Designing a minibinder against a Clostridium F-box domain-containing protein

The target is an F-box domain-containing protein from Clostridium, or possibly one domain of it. Its binding site is made of helices, loops and a few strand residues, and faces two helices of a 66-residue minibinder.

Target sequence: MPKLKNSDKKKPSKEDIKGSYKFKRIQFNFSFLSTNSEYNFKNLTRDMKADIIDRLCELSSMDLVQIHSISKERGLEYIEDKGISIKAKCHPDFSSNEYIKSCCPKKYCIIRIYPNNNPTPSRILGRLIGHAFYIHFIVMDHKCYK

Starting binder sequence: SEKEQHEKDTQELLEILKEHGKQILKLAKKVKKLGKDASEQEFKILAEGIRISVKYAKLIIEYMNQ

Folding the sequences together gives this model.
Amino acid sequence: MPKLKNSDKKKPSKEDIKGSYKFKRIQFNFSFLSTNSEYNFKNLTRDMKADIIDRLCELSSMDLVQIHSISKERGLEYIEDKGISIKAKCHPDFSSNEYIKSCCPKKYCIIRIYPNNNPTPSRILGRLIGHAFYIHFIVMDHKCYK
Amino acid sequence: SEKEQHEKDTQELLEILKEHGKQILKLAKKVKKLGKDASEQEFKILAEGIRISVKYAKLIIEYMNQ
Repeated sequence: MPKLKNSDKKKPSKEDIKGSYKFKRIQFNFSFLSTNSEYNFKNLTRDMKADIIDRLCELSSMDLVQIHSISKERGLEYIEDKGISIKAKCHPDFSSNEYIKSCCPKKYCIIRIYPNNNPTPSRILGRLIGHAFYIHFIVMDHKCYK
Repeated sequence: SEKEQHEKDTQELLEILKEHGKQILKLAKKVKKLGKDASEQEFKILAEGIRISVKYAKLIIEYMNQ
């Protein structure tokens, strides 16, 4: 049998090396967004929906190191489940998904829609599993944790 | 020249590595400040960030030797 040749015969270009950074950008998933109108998009104005989309787009440009390295106001924070006071249950399909449940951290991951709480102290709560942020609740009045 | 462009490209790659390192250091300082309150997720992200930065540095060294 012929001996396998060294796979590194091609020398990496600058572009190859720049593309070798493999840390994933954060992604947002709405599959388990609450069906309770107090915690989803149903009762939000067009401007509020637009602000949320703009914020998620901004965050989606960051990789996992970047978004974790910045302040909680502009990036992510983690709150123990016992510190969360939301009256709605999680989406039923989230609870029945054994793979997602087995990967689920025991803290909520929280994003501020408006980093300076202006016009409102609004939050998105969910679970970061791998590089996918599963959005569970959109809370427009910050009455979900201390 | 090709040599001048290669050196310029090398400096660009090194600057990218420097920026990666700055972000990793910021996360490390955050984890240290949180102490026992740091999430498992934050620890895992820090460790993976370091691993990827080492891989990137090794590729830059290989590039420099071209």

All structures and binding outcomes here are computed predictions, and none comes from an assay. At each step, a script makes one or more replacements in the working design, meaning the best binder so far, and the variant is compared with it.

Step 1. Q: How does predicted affinity change with K26L+L27Q+I52V?
A: It falls sharply, and the model cannot place the binder with confidence. In the working design's first helix, Lys26 only grazes target Ser69 and Ile70, while Leu27 rests against target His68 and Ser69. Ile52, in the second helix, meets target Tyr21 and Phe23. A polar glutamine and a smaller valine may weaken this packing, but their effects cannot be separated. The variant is dropped.

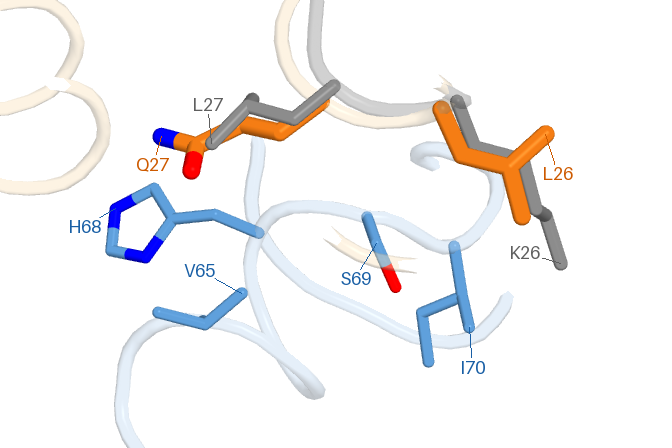
L27Q and K26L near target Val65, His68, Ser69 and Ile70, with old side chains gray, new ones orange and target residues blue. The close-ups each come from a single predicted structure, whose polar contacts are dashed; a bond that most other predictions lack is treated as absent in the text.

Step 2. Q: Would E48M be worth keeping for predicted binding?
A: Not especially; predicted binding barely changes. Glu48, in the binder's second helix, lies against target Phe23, whereas methionine touches target Leu64. Trading one hydrophobic partner for another seems to leave no net gain, so Glu48 stays.

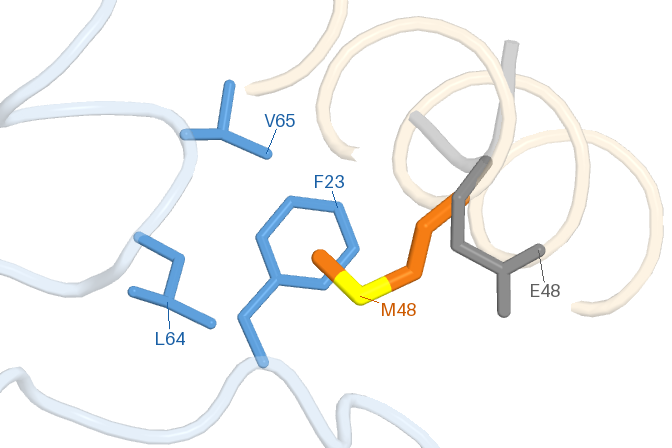
E48M with target Phe23, Leu64 and Val65.

Step 3. Q: Is the modelled effect of Y63K on affinity enhancing, neutral or detrimental?
A: Detrimental, with no reliable binding pose. Tyr63, late in the binder's second helix, covers target Ser13, Lys14 and Ile17. Lysine lacks the broad aromatic face that probably suits this patch, and it could bring a positive charge close to target Lys14. Tyr63 stays.

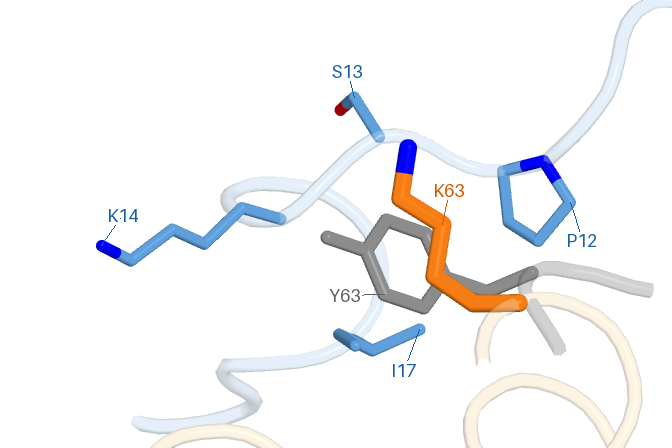
Y63K with target Pro12, Ser13, Lys14 and Ile17.

Step 4. Q: What is the expected affinity change for K26L+L27F+Q66R?
A: None to speak of. Binder Leu26 settles against target Ser69, and Phe27 adds target Val65 to the His68 and Ser69 contacts that leucine makes. At the binder's tail, Arg66 preserves glutamine's packing against target Lys11 and its hydrogen bond to the Pro12 backbone. Elsewhere, binder Ser39 and Gln41 leave target Tyr78, and Glu62 leaves target Pro12, perhaps offsetting the gains. The set is not kept, though its tolerance of K26L points toward L27Q or I52V as the trouble in step 1.

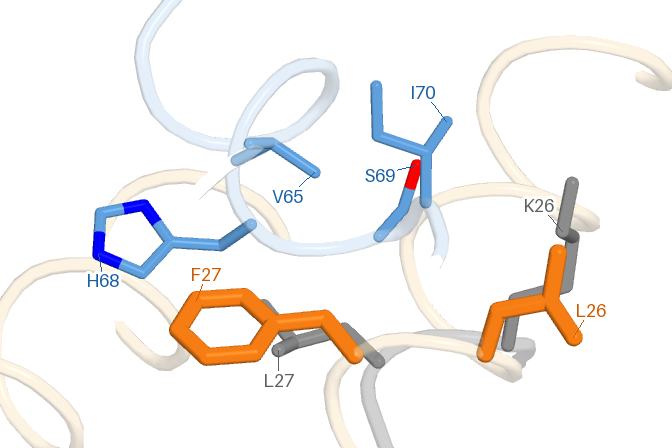
L27F and K26L with target Val65, His68, Ser69 and Ile70.

Step 5. Q: Is the binder predicted to be worse after Q23T?
A: No, it is predicted to bind better. Gln23, in the binder's first helix, hydrogen-bonds to target Ser69. Threonine gives up that bond and nestles against target Val65 and Gln66. Close packing by a short, branched side chain is plausibly worth more here than a flexible polar link. Q23T enters the working design.

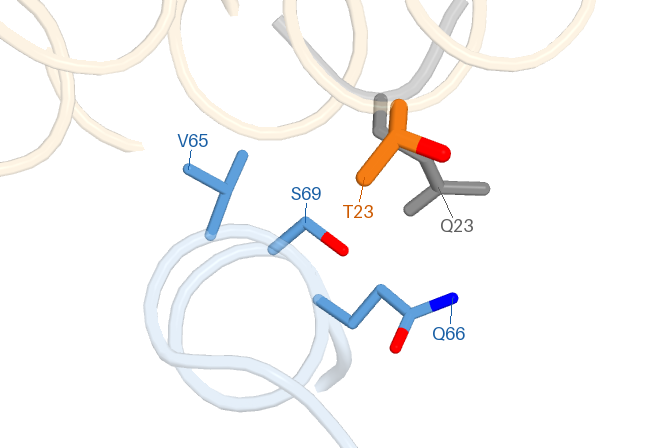
Q23T with target Val65, Gln66 and Ser69.

Step 6. Q: Describe the change in predicted affinity from E42K+Y56H+L59F.
A: Predicted affinity drops steeply, and no dependable complex emerges. Along the binder's second helix, Glu42 lies against target Tyr78, while Tyr56 and Leu59 both meet target Ile17. The replacements reverse a charge facing a lysine-rich target and reshape the cover over Ile17 with a smaller, more polar ring and a bulkier hydrophobic group. Any of these could be responsible, and none is kept.

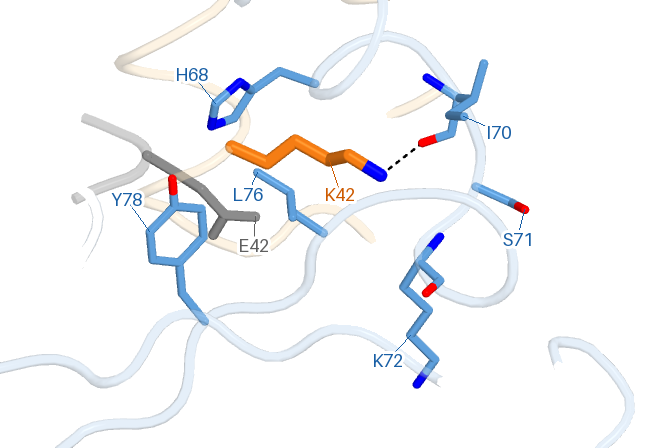
E42K with target His68, Ile70, Lys72, Leu76 and Tyr78.

Step 7. Q: If Y63Q were adopted, would it help modelled binding?
A: No, modelled binding declines greatly, and the binder's placement becomes uncertain. Binder Tyr63 lies over target Ser13 and Ile17 in the working design. Since neutral glutamine fares badly as well as lysine, losing the ring is a likelier common cause than charge repulsion. Tyr63 is retained.

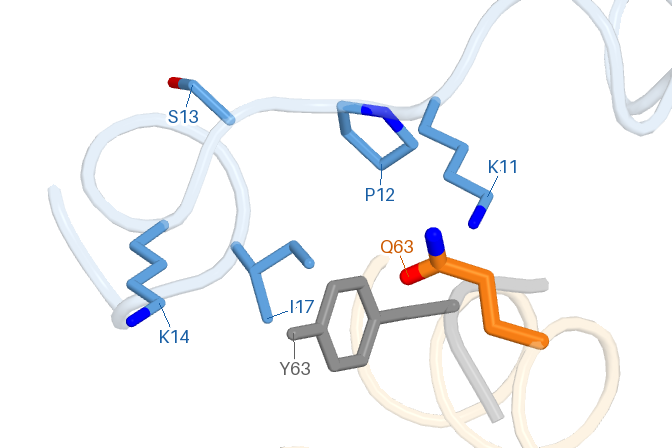
Y63Q with target Lys11, Pro12, Ser13, Lys14 and Ile17.

Step 8. Q: Classify the predicted effect of D9E: enhancing, neutral or detrimental?
A: Neutral. Asp9, in the binder's first helix, both touches target Lys14 and forms a salt bridge with it. The longer glutamate keeps only the packing, and binder Ile45 also loses touch with target Phe23. This salt bridge appears dispensable, at least while an acidic residue remains. Asp9 stays.

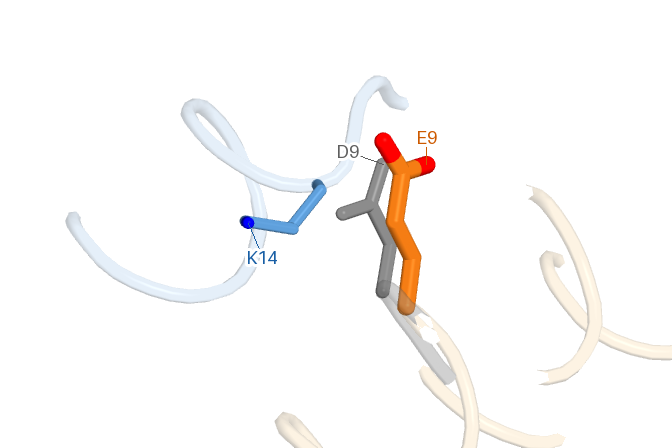
D9E with target Lys14.

Step 9. Q: What affinity change is expected for the I52L variant?
A: Essentially none. Binder Ile52 contacts target Tyr21 and Phe23, while leucine reaches only Phe23. An equally large hydrophobic side chain seems adequate beside these rings despite its different branching. With nothing gained, Ile52 remains.

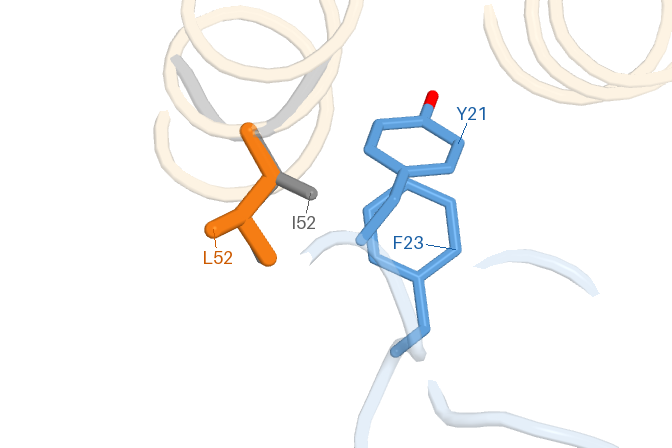
I52L with target Tyr21 and Phe23.

Step 10. Q: Does E12D+L13R+A38R make a worse binder in the model?
A: Yes, predicted binding is much worse, and the model finds no convincing pose. In the binder's first helix, Glu12 forms salt bridges with target Lys14 and Lys18, and Leu13 packs against target Ile17. Ala38, in the connecting loop, just brushes target Lys107. A shorter acid may fall short of its partners, and the arginines add positive charge near lysines, one of them displacing a hydrophobic contact. The causes cannot be untangled, and the set is discarded.

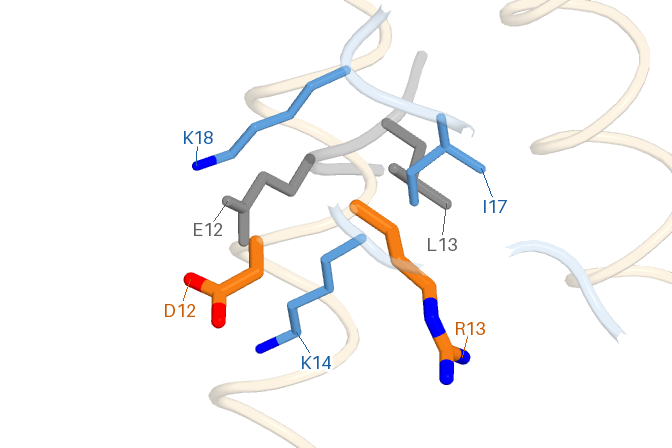
L13R and E12D with target Lys14, Ile17 and Lys18.

Step 11. Q: What happens to predicted affinity with K30F+I52L+E62S?
A: It falls a long way, leaving no trustworthy pose. Binder Lys30, in the first helix, donates hydrogen bonds to the backbone of target His68, Ile70 and Leu76, which phenylalanine's side chain cannot do. Serine may be too short to replace binder Glu62 against target Pro12. I52L, beside target Tyr21 and Phe23, is neutral alone, so suspicion falls on the other replacements or the combination. The working design stands.

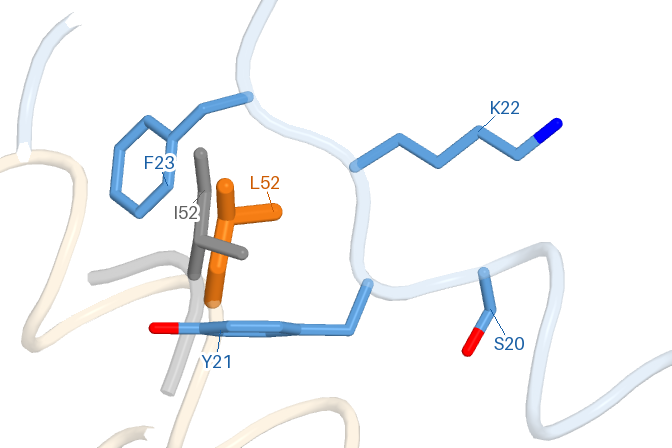
I52L with target Ser20, Tyr21, Lys22 and Phe23.

Step 12. Q: Would K30R+E42Q be worth adopting for predicted binding?
A: No, predicted binding declines. Binder Arg30 still bonds to the backbone of target His68 and Ile70 but misses Leu76. Gln42 lies against target Tyr78 as glutamate does, without the negative charge. Lysine's compact tip may fit the backbone oxygens better, or the lost charge may matter. Neither replacement is kept.

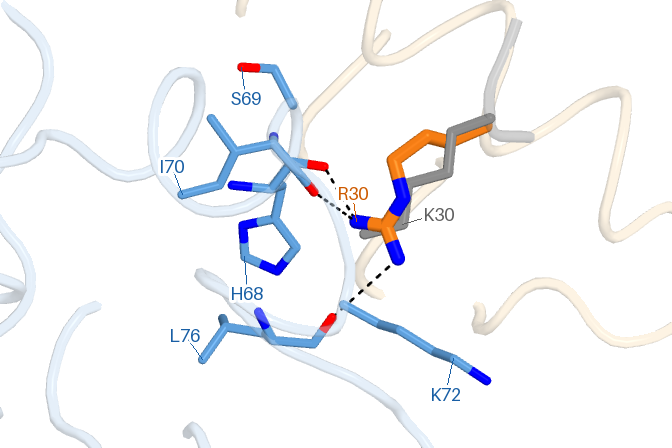
K30R with target His68, Ser69, Ile70, Lys72 and Leu76.

Step 13. Q: Is E12H+H20A+S39R computed to be enhancing, neutral or detrimental?
A: Detrimental. Binder His12 offers a hydrogen bond to target Lys18 in place of glutamate's salt bridges to Lys14 and Lys18. Ala20 still touches target Tyr21, but Arg39 loses serine's contact with target Tyr78 and finds no lasting partner. Elsewhere, binder Ile16 gains target Tyr21, Gln41 shifts from target Leu128 to Pro105, and Ile45 and Glu48 leave target Phe23. Weaker charge pairing is one plausible cause among several. The variant is dropped.

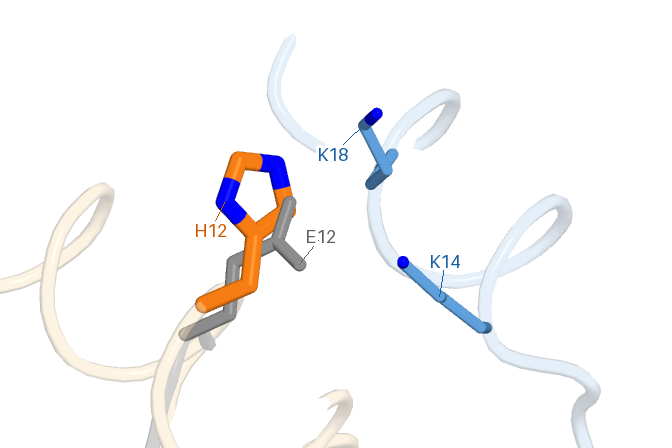
E12H with target Lys14 and Lys18.

Step 14. Q: What is the expected affinity change for K3A+H20N?
A: An increase. Binder position 3, early in the first helix, has no stable target contact as lysine or alanine, and Asn20 meets target Tyr21 as histidine does. Binder Leu13 gains target Lys18, while Ile45 loses target Phe23. These contacts do not clearly explain the gain, although shedding a positive charge might suit this basic target. Both replacements join the working design.

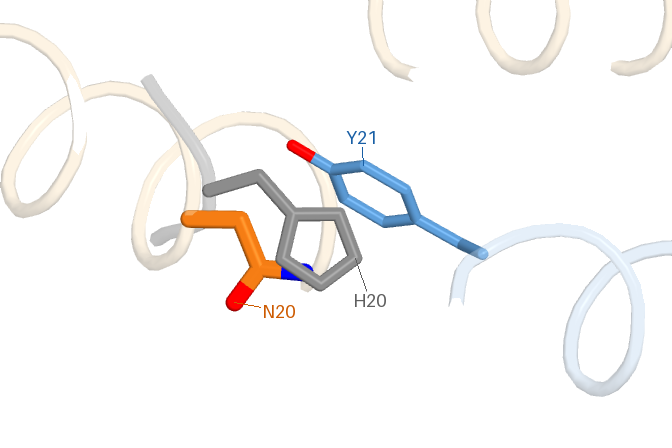
H20N with target Tyr21.

Step 15. Q: Is the binder expected to be worse after S39E than the working design?
A: Yes, it is predicted to bind far worse. Like serine, Glu39 in the binder's loop touches target Tyr78, and it adds packing against Pro105 and hydrogen bonds to the backbone of Lys106 and Lys107. Binder Leu27, Lys30 and Ile60 also gain contacts. However, binder Glu12 loses its salt bridge to target Lys18, and Leu13 leaves target Lys14 and Lys18. The longer side chain may shift the binder and loosen the far end of the interface. Ser39 stays.

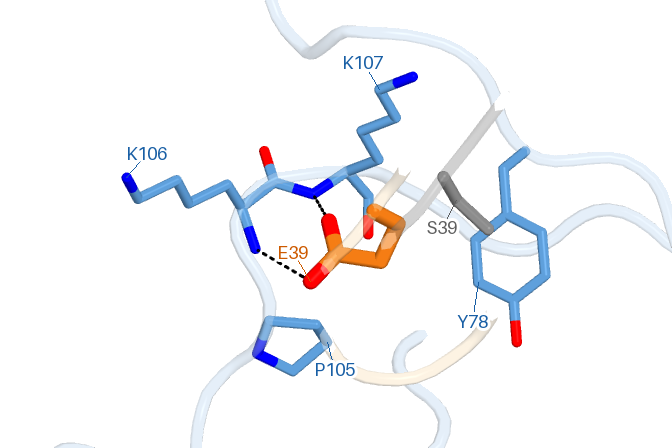
S39E with target Tyr78, Pro105, Lys106 and Lys107.

Step 16. Q: Describe the change in predicted affinity from F43K+I45V+I61P.
A: Predicted affinity rises. All these positions lie in the binder's second helix. Val45 keeps isoleucine's packing against target Leu64 and Val65, and positions 43 and 61 make no sustained target contact before or after. The contacts leave the gain unexplained, and since proline usually disrupts helices, I61P is no general recipe. The set is carried forward.

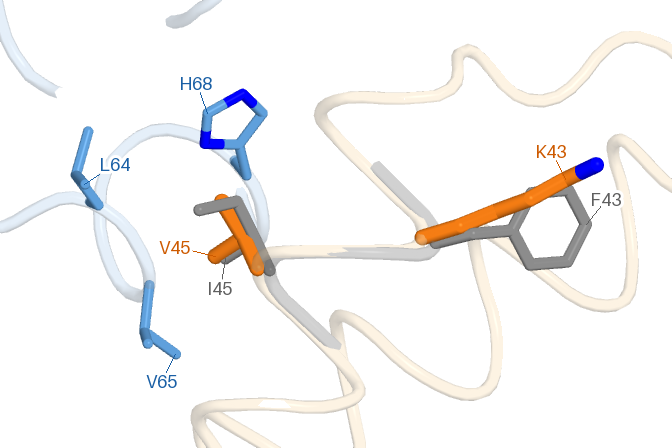
I45V and F43K with target Leu64, Val65 and His68.

The best design overall carries K3A+H20N+Q23T+F43K+I45V+I61P. It is predicted to bind far better than the starting binder, and its interface is modelled with confidence.

Final binder sequence: SEAEQHEKDTQELLEILKENGKTILKLAKKVKKLGKDASEQEKKVLAEGIRISVKYAKLIPEYMNQ

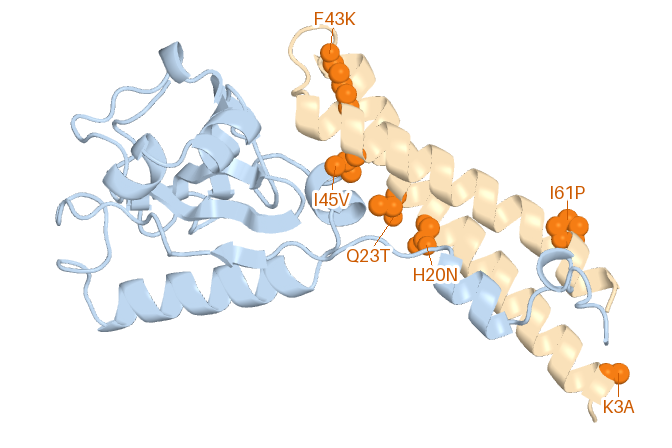
The whole final complex, with the target pale blue, the binder pale orange and side chains that differ from the start as orange spheres.

For this target, the predictions favor hydrophobic cover over target Ile17, supplied by binder Leu13, Tyr56, Leu59 and Tyr63, with the clearest evidence for the ring at 63. They favor a compact threonine at binder position 23, against target Val65 and Gln66, and a small serine at 39, beside target Tyr78. Hydrophobic side chains appear to suit binder positions 27, 45 and 52, which face target His68, the Leu64 and Val65 pair, and the Tyr21 and Phe23 rings, respectively. In the final model, binder Ile16, Asn20, Ser53 and Tyr56 also gather around target Tyr21.

Among polar contacts, the predictions favor keeping binder Glu12 paired with target Lys14 and Lys18, Lys30 bonded to the target backbone at His68 and Ile70, and Glu42 beside target Tyr78, although these residues are only replaced in combinations. Binder positions 9, 48 and 52 tolerate the single replacements tried. The predictions argue against lysine or glutamine at 63, glutamate at 39 and, less certainly, new positive charges facing the target's lysines.